Redesigning a 75-residue minibinder against an actinomycete translation initiation inhibitor

The target is a protein annotated as a translation initiation inhibitor from Actinomycetes; the sequence used here may be one domain of it.

Target sequence: MFLARVGIMSSDHPYSPAKRAGNHIYVSGALSVDHDYQPVSGRKEAVDAALERMRERLATEGGELRDVVKLTYFVTDITLREECNEQFREHFMDNRPARSFVEASALPYGASVEIDAIAVVE

The binder is a small protein of three strands and two helices.

Starting design: NQNFEPPFDSAEALIDFVRAFARAVGNAPPAPLRIIVELEVDPGTPPELRRQLRRAIRELRRQARRKGMDAAVFV

The predicted pose of the binder on its target:
């Protein structure tokens, strides 16, 4: 089976969504939004959306989830840690990145989750 | 936001699609966009064709960068 899906979203930011420096990729915080910047509702759904937005930014510099060495999660509800631990089991079982996890009073666009990352590629 | 392409008959056809898309991006006006490309590739695809696909993906990224865009490609 050979398929392609193409999507487009705005990337007009005063900062780099991802920045490669040698073999390191620094990924700006990615929010739990859809491609129209609308907040994604639901606990698991929001956690998954934020990771997917982060994956997209990382991929623009050729990085993959297995290359991630550090993640920082910002959440508006600290109890989302349960869903984030499920996400770690789903995506990071073979090489668990270091993680910071903090609650924030608000995130842009009304998002409930934001994830930044540092990756190392060879 | 996302559009499906019809299924491709072969790896070669998919590679040709990615190449043509890279050319179209290279001919487009500059714009601050992220292009998200999700590819499904038969696991049995020969290594040579996988290498050709990777080269096409790098070219797509290069053309996007020239236009103020970026391309997130998943295989």
């Amino acid at each position: 089976m050979f398929l392609a899906r193409v999507g487009i979203m705005s990337s007009d930011h005063p900062y780099s969504p991802a920045k490669r420096a040698g073999n390191h990729i620094y990924v700006s915080g990615a929010l739990s939004v859809d491609h129209d910047y609308q907040p994604v509702s639901g606990r698991k759904e929001a956690v998954d959306a934020a990771l997917e937005r982060m994956r997209e930014r990382l991929a623009t510099e050729g990085g993959e989830l297995r290359d991630v060495v550090k993640l920082t999660y910002f959440v508006t509800d600290i109890t989302l840690r349960e869903e984030c631990n499920e996400q770690f089991r789903e995506h990071f079982m073979d090489n668990r990145p270091a993680r910071s996890f903090v609650e924030a009073s608000a995130l842009p666009y009304g998002a409930s989750v934001e994830i930044d990352a540092i990756a190392v590629v060879e | 936001n996302q559009n499906f392409e019809p299924p491709f008959d072969s790896a070669e056809a998919l590679i040709d699609f990615v190449r043509a898309f890279a050319r179209a991006v290279g001919n487009a006006p500059p714009a601050p966009l992220r292009i998200i490309v999700e590819l499904e590739v038969d696991p049995g695809t020969p290594p040579e064709l996988r290498r050709q696909l990777r080269r096409a993906i790098r070219e797509l990224r290069r053309q996007a960068r020239r236009k103020g865009m970026d391309a997130a490609v998943f295989v």

The effects described here, structures and rankings alike, are a prediction model's expectations, not measurements, and real binding may differ.

In the starting model, the binder gripped the target's edge-to-edge strand pairing surface from two sides. Its first strand made backbone hydrogen bonds to the target's F2, A4, V6 and I8, while its second strand made them to M1, L3, R5, G7, M9 and S11. The target segment from M1 to S11 therefore lay between two binder strands. The binder's first helix added a greasy face, with A11, L14, F17 and F21 covering the target's F2, A4 and V6. Its third strand set D70, A72 and F74 against a target helix, around R55, E56, A59 and T60, and R65 on its second helix formed a salt bridge with the target's E61.

The first mutant combined N3G + L39Y, one edit on each of the strands flanking the target. It ranked worse than the starting design, which stayed the best design so far. N3 had made a backbone hydrogen bond with the target's V6, and L39 had rested against the target's small A4. The model could not place the mutant confidently, so its new contacts are unknown. Tyrosine's bulk may have suited A4 poorly, but glycine at 3 could equally be to blame.

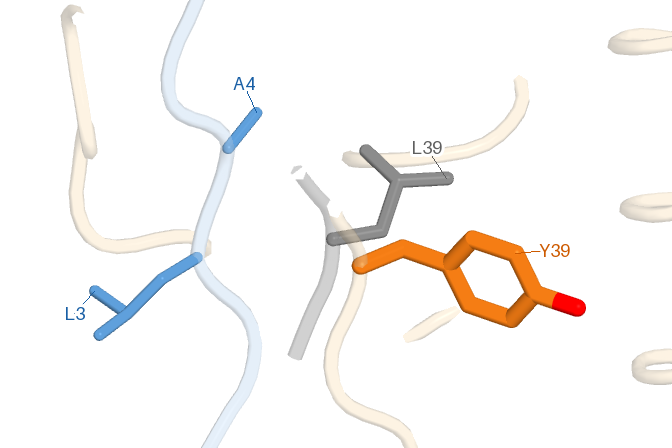
Close-up of the binder's L39Y edit near the target's L3 and A4, laid onto the earlier design's pose, with the old side chain gray, the new one orange and the target's residues blue. Each close-up shows one of several predicted models, with close polar atoms joined by dashes; the text goes by what most predictions agree on, which may be fewer bonds.

The next mutant carried E38L + A72L, and this pair was predicted to diminish binding. In the best design so far, E38 formed a salt bridge with the target's R5 as well as a backbone hydrogen bond, while A72 sat against the target's E56. The new pose was again uncertain. Leucine cannot form a salt bridge, which probably hurt at 38, though the cost of each edit cannot be separated.

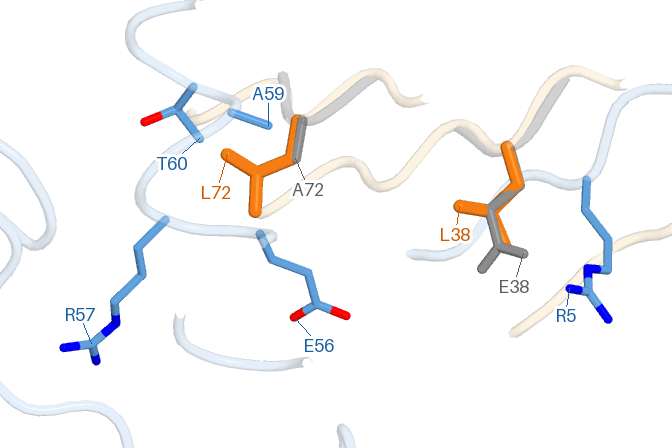
Close-up of the binder's E38L and A72L edits, laid onto the earlier design's pose, with the target's R5, E56, R57, A59 and T60.

R61S + F74D came next, and was predicted to be damaging. R61, on the second helix, had made only light contact with the target's A59, T60 and G62. F74, on the third strand, had covered R55, E56 and A59. No reliable pose emerged for the mutant. A likely factor is that aspartate, small and charged, could not replace phenylalanine's nonpolar surface, but R61S may have contributed.

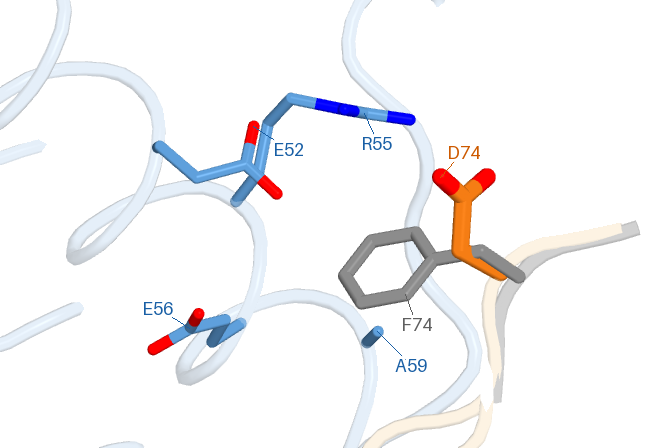
Close-up of the binder's F74D edit, laid onto the earlier design's pose, with the target's E52, R55, E56 and A59.

R34Y was then tried alone on the second strand. It was predicted to be advantageous and became the best design so far. R34 had touched the target's M9 and T60 but also sat near R57, another positive charge. Y34 kept the backbone hydrogen bond with M9, still covered M9 and T60, and added P17. Removing the like-charge clash while keeping a broad side chain is a plausible reason for the gain.

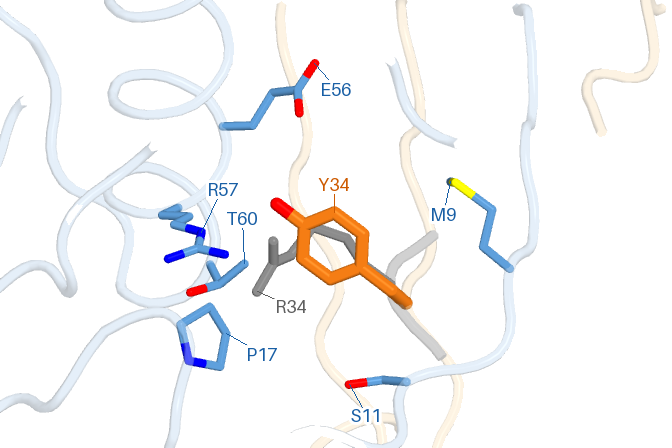
Close-up of the binder's R34Y edit with the target's M9, S11, P17, E56, R57 and T60.

On that background, A72G changed one residue on the third strand. It ranked far worse, so the R34Y design was kept. A72 had rested against the target's E56 and A59. The mutant had no trustworthy pose, but glycine has no side chain to fill that space and is more flexible in a strand, which may account for the large loss.

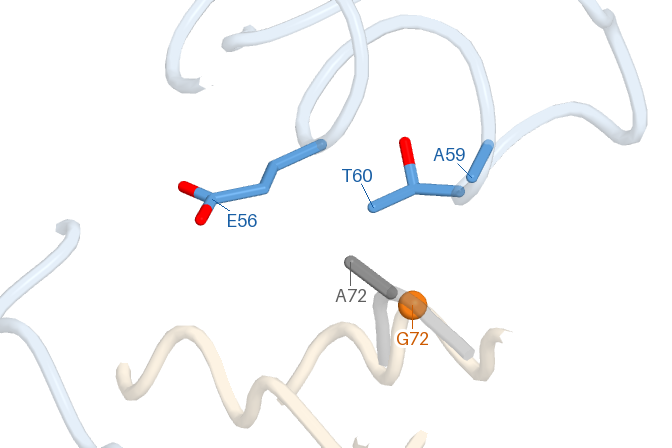
Close-up of the binder's A72G edit with the target's E56, A59 and T60.

D42S + R61P paired a loop residue with one on the second helix, and ranked worse. S42 preserved both of D42's contacts, a backbone hydrogen bond with the target's M1 and packing against F2. P61 lost the light touch that R61 had made, and Y34 lost its contact with P17. Proline tends to disrupt helices, so R61P is a reasonable suspect, though the pair was never split.

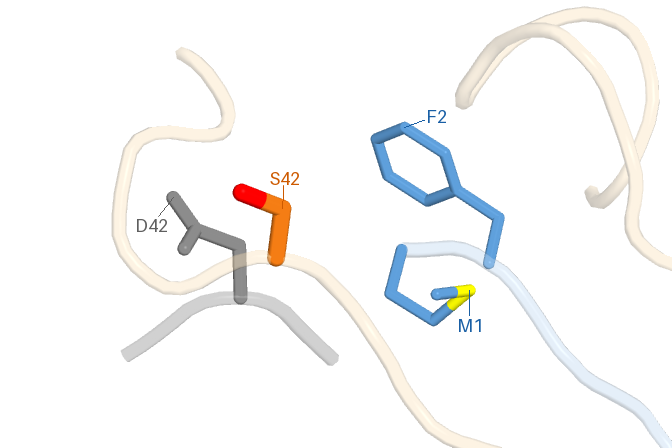
Close-up of the binder's D42S edit with the target's M1 and F2.

R61W tested the same helix position by itself, and it too was predicted to diminish binding. The arginine's light contacts with the target's A59, T60 and G62 gave way to firmer packing of W61 on G62. The contacts do not explain the result: more contact with one residue did not bring a better ranking.

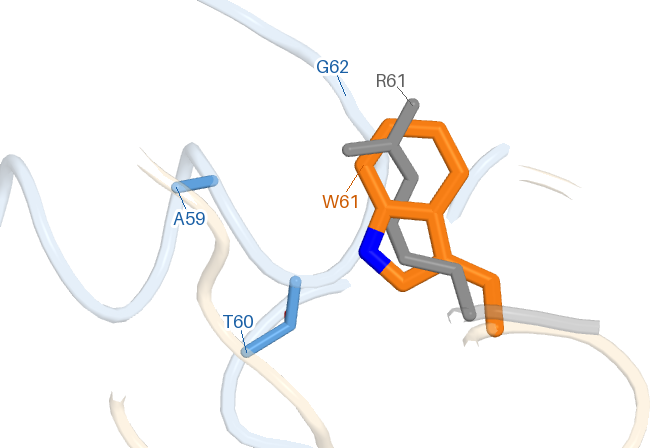
Close-up of the binder's R61W edit with the target's A59, T60 and G62.

D70Y, on the third strand, was predicted to be tolerated, ranking about level with the best design so far, which was kept. Both aspartate and tyrosine packed against the target's P17 and T60. The position seemingly did not depend on a negative charge.

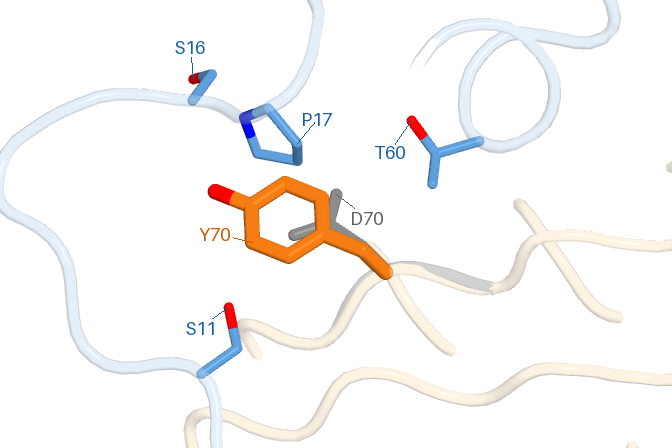
Close-up of the binder's D70Y edit with the target's S11, S16, P17 and T60.

I36L, on the second strand, also made little predicted difference and was not carried forward. The backbone hydrogen bond with the target's G7 remained. The side chain exchanged contacts with M9 and H35 for one with E56, and the binder's A72 lost its contact with A59. Isoleucine and leucine are similar in size and both nonpolar, which fits the near-equal ranking.

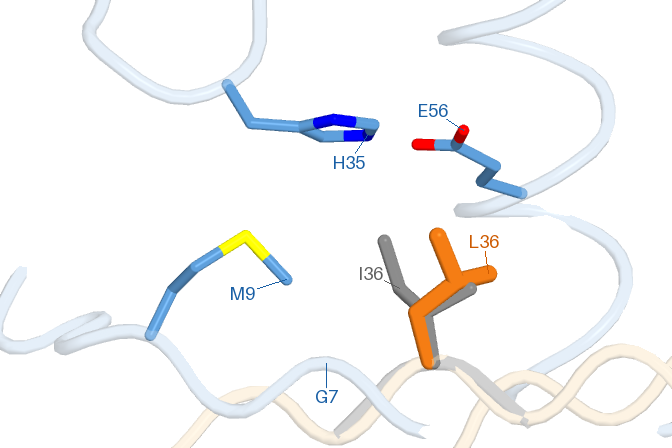
Close-up of the binder's I36L edit with the target's G7, M9, H35 and E56.

D70Q returned to the third strand, and this time the mutant ranked far worse. D70 had packed against the target's P17 and T60, but the glutamine version had no dependable pose. Loss of charge alone is a poor explanation, because uncharged tyrosine was tolerated here. The contacts leave this result unexplained.

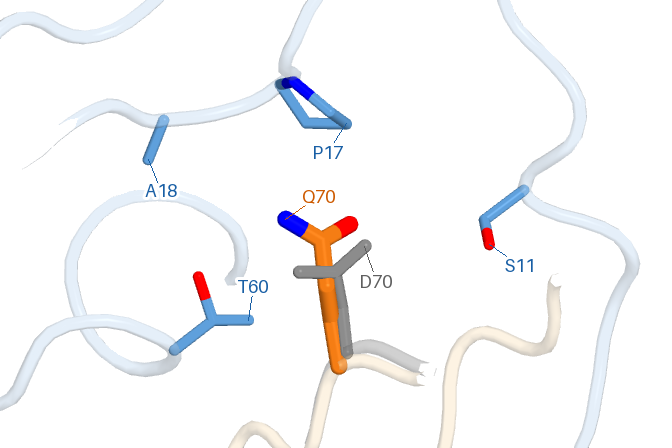
Close-up of the binder's D70Q edit with the target's S11, P17, A18 and T60.

F4Y + F74L joined an edit on the first strand to one on the third. The pair was predicted to boost binding by a large margin and became the best design so far. Y4 still packed on the target's R5 and added a side-chain hydrogen bond to it. L74 kept contact with R55 and E56 but gave up A59. Elsewhere, R61 gained packing on T60, while N1 lost its backbone hydrogen bond with I8. Tyrosine's added polar group may have helped beside arginine, but this mutant alone cannot divide the credit.

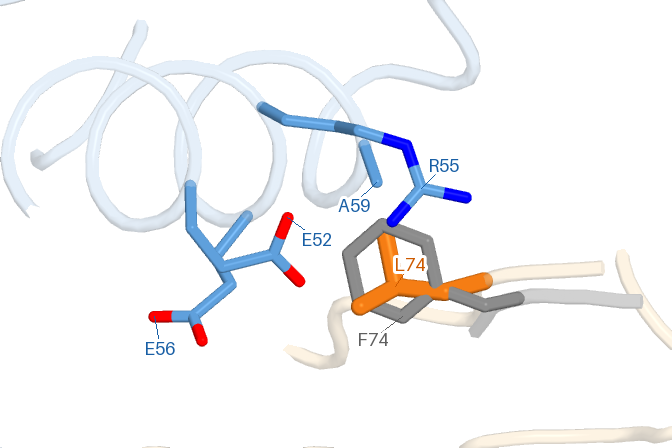
Close-up of the binder's F74L edit with the target's E52, R55, E56 and A59.

P6F + A71M followed, and ranked about the same, so it was set aside. P6 had made no steady target contact; F6 made a backbone hydrogen bond with the target's A4. The first strand's pairing shifted by a residue: Q2 now bonded to I8, while N3 and E5 lost their bonds to V6 and A4. M71 touched A59 and T60 as lightly as alanine had. Gains and losses in the strand may have roughly cancelled.

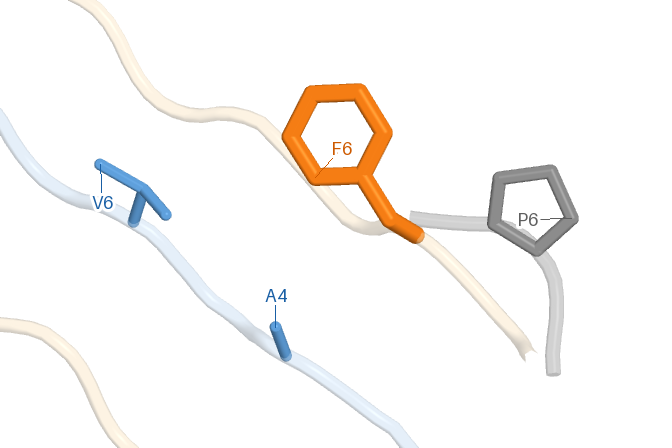
Close-up of the binder's P6F edit with the target's A4 and V6.

D42E + A71T was predicted to be damaging. E42 still packed against the target's F2, and its side chain now hydrogen-bonded to the backbone of M1, in place of the earlier backbone-to-backbone bond. T71 kept only light contact with A59 and T60, and R61 lost its packing on T60 and G62. The lost R61 contacts may matter, but neither edit can be singled out.

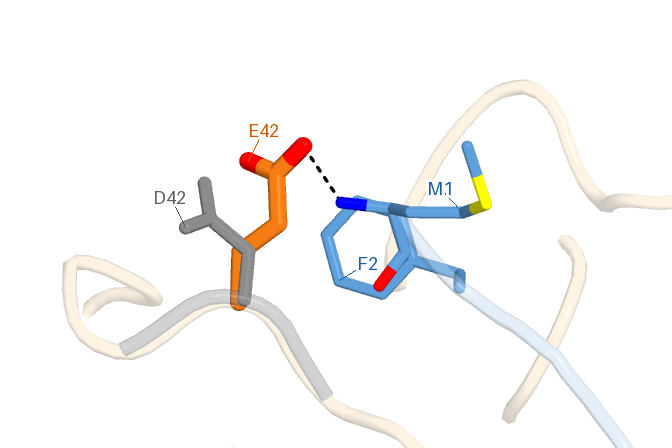
Close-up of the binder's D42E edit with the target's M1 and F2.

Y4F + R23E was predicted to be tolerated, with no clear change in rank, and the best design so far stood. F4 kept its packing on the target's R5 but lost the side-chain hydrogen bond. Position 23, on the first helix, had no steady target contact before or after. This suggests that the hydrogen bond was not essential, although R23E could have masked a small cost.

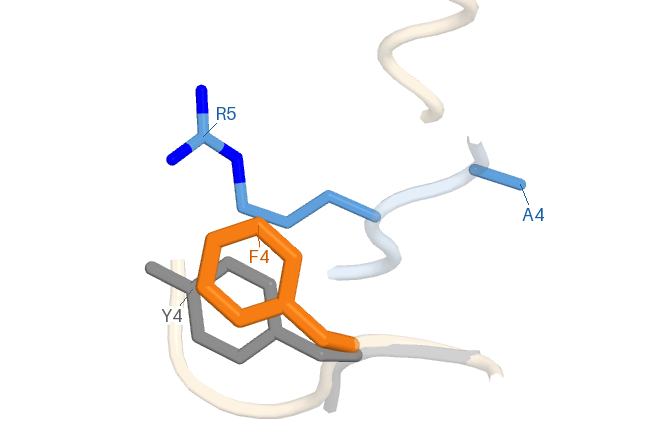
Close-up of the binder's Y4F edit with the target's A4 and R5.

A71G, a single edit on the third strand, ranked far worse. A71 had only brushed the target's A59 and T60, so lost contact seems too small a reason. The mutant's pose was unreliable. Glycine's flexibility may have unsettled the strand itself.

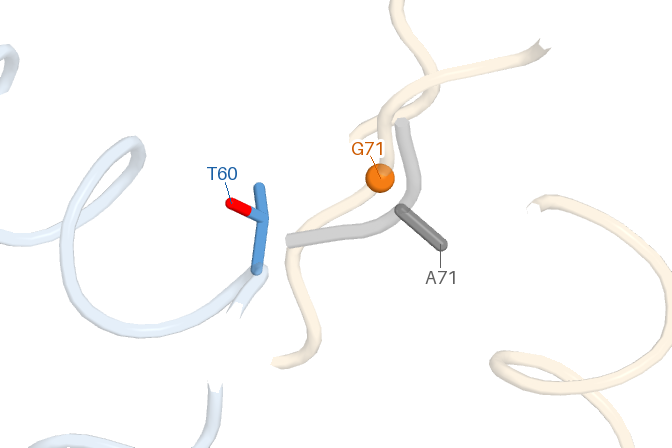
Close-up of the binder's A71G edit with the target's T60.

P6F + P7E changed two neighboring prolines on the first strand. It was predicted to be advantageous and became the best design so far. F6 again made a backbone hydrogen bond with the target's A4, and the shifted pairing now included Q2 with I8 and Y4 with V6. E7 gave up P7's packing on L3 for light contact with M1 and F2. Replacing proline, which limits backbone hydrogen bonding, may have eased the new pairing, but the two edits were not separated.

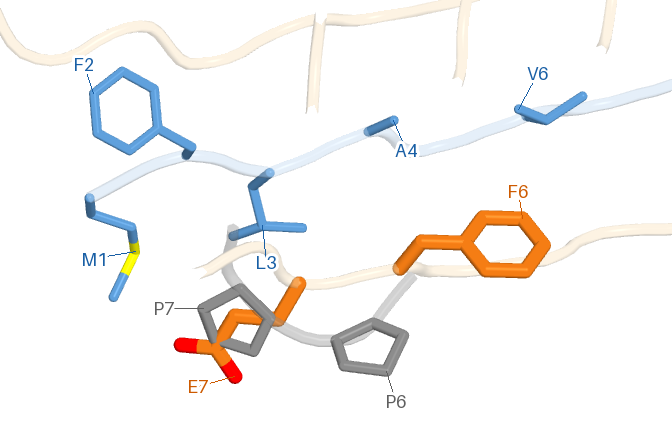
Close-up of the binder's P7E and P6F edits with the target's M1, F2, L3, A4 and V6.

E5T + I35S altered both strands flanking the target, and ranked far worse. T5 kept E5's packing on the target's R5 but lost L3. S35 only grazed G7 and I8, where I35 had packed firmly on I8, and L33 lost I8 as well. F6 gained V6. Serine is smaller and more polar than isoleucine, a likely weakness beside I8, though E5T may share the blame.

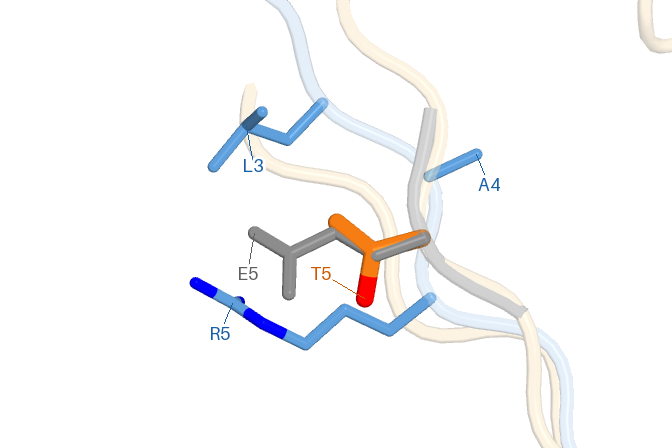
Close-up of the binder's E5T edit with the target's L3, A4 and R5.

The overall best was therefore the P6F + P7E mutant, which also carried R34Y, F4Y and F74L. It was predicted to rank far better than the starting design, with a confidently modelled interface.

Final design: NQNYEFEFDSAEALIDFVRAFARAVGNAPPAPLYIIVELEVDPGTPPELRRQLRRAIRELRRQARRKGMDAAVLV

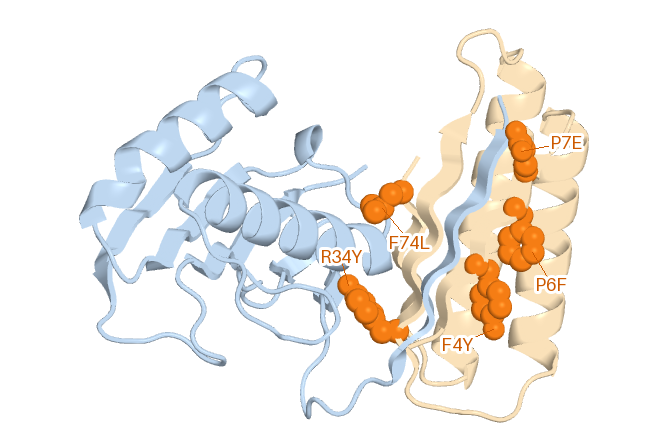
The whole final complex, with the target pale blue, the binder pale orange and the side chains that differ from the start shown as orange spheres.

What this target wants, according to the predictions, is a binder that pairs with both sides of its M1 to S11 segment. Backbone hydrogen bonds carry much of that contact, so the flanking strands need residues that keep them extended and in register. Between those bonds, nonpolar side chains suit the target's greasy residues: L33 and I35 on I8, L39 on A4, V41 on F2, and the first helix's A11, L14, F17 and F21 on F2, A4 and V6. Most of these were never edited, so their value is inferred from the model. Position 36 accepted either isoleucine or leucine.

The clearest single-edit gain favors tyrosine over arginine at 34, near the target's M9, P17 and R57. An aromatic residue at 4 suits R5, with tyrosine or phenylalanine both plausible. At 74, a nonpolar side chain is favored beside R55 and E56; leucine appeared in the best design, though its own share is unproven. Phenylalanine at 6 with glutamate at 7 is favored as a pair.

The predictions advise against glycine at 71 or 72, where alanine is the safer choice, and against glutamine at 70, where aspartate or tyrosine did comparably well. Arginine is worth keeping at 61, since tryptophan alone ranked worse, as did the pairs containing serine or proline there. Aspartate at 42 also looks prudent, but both alternatives were tested only alongside other edits.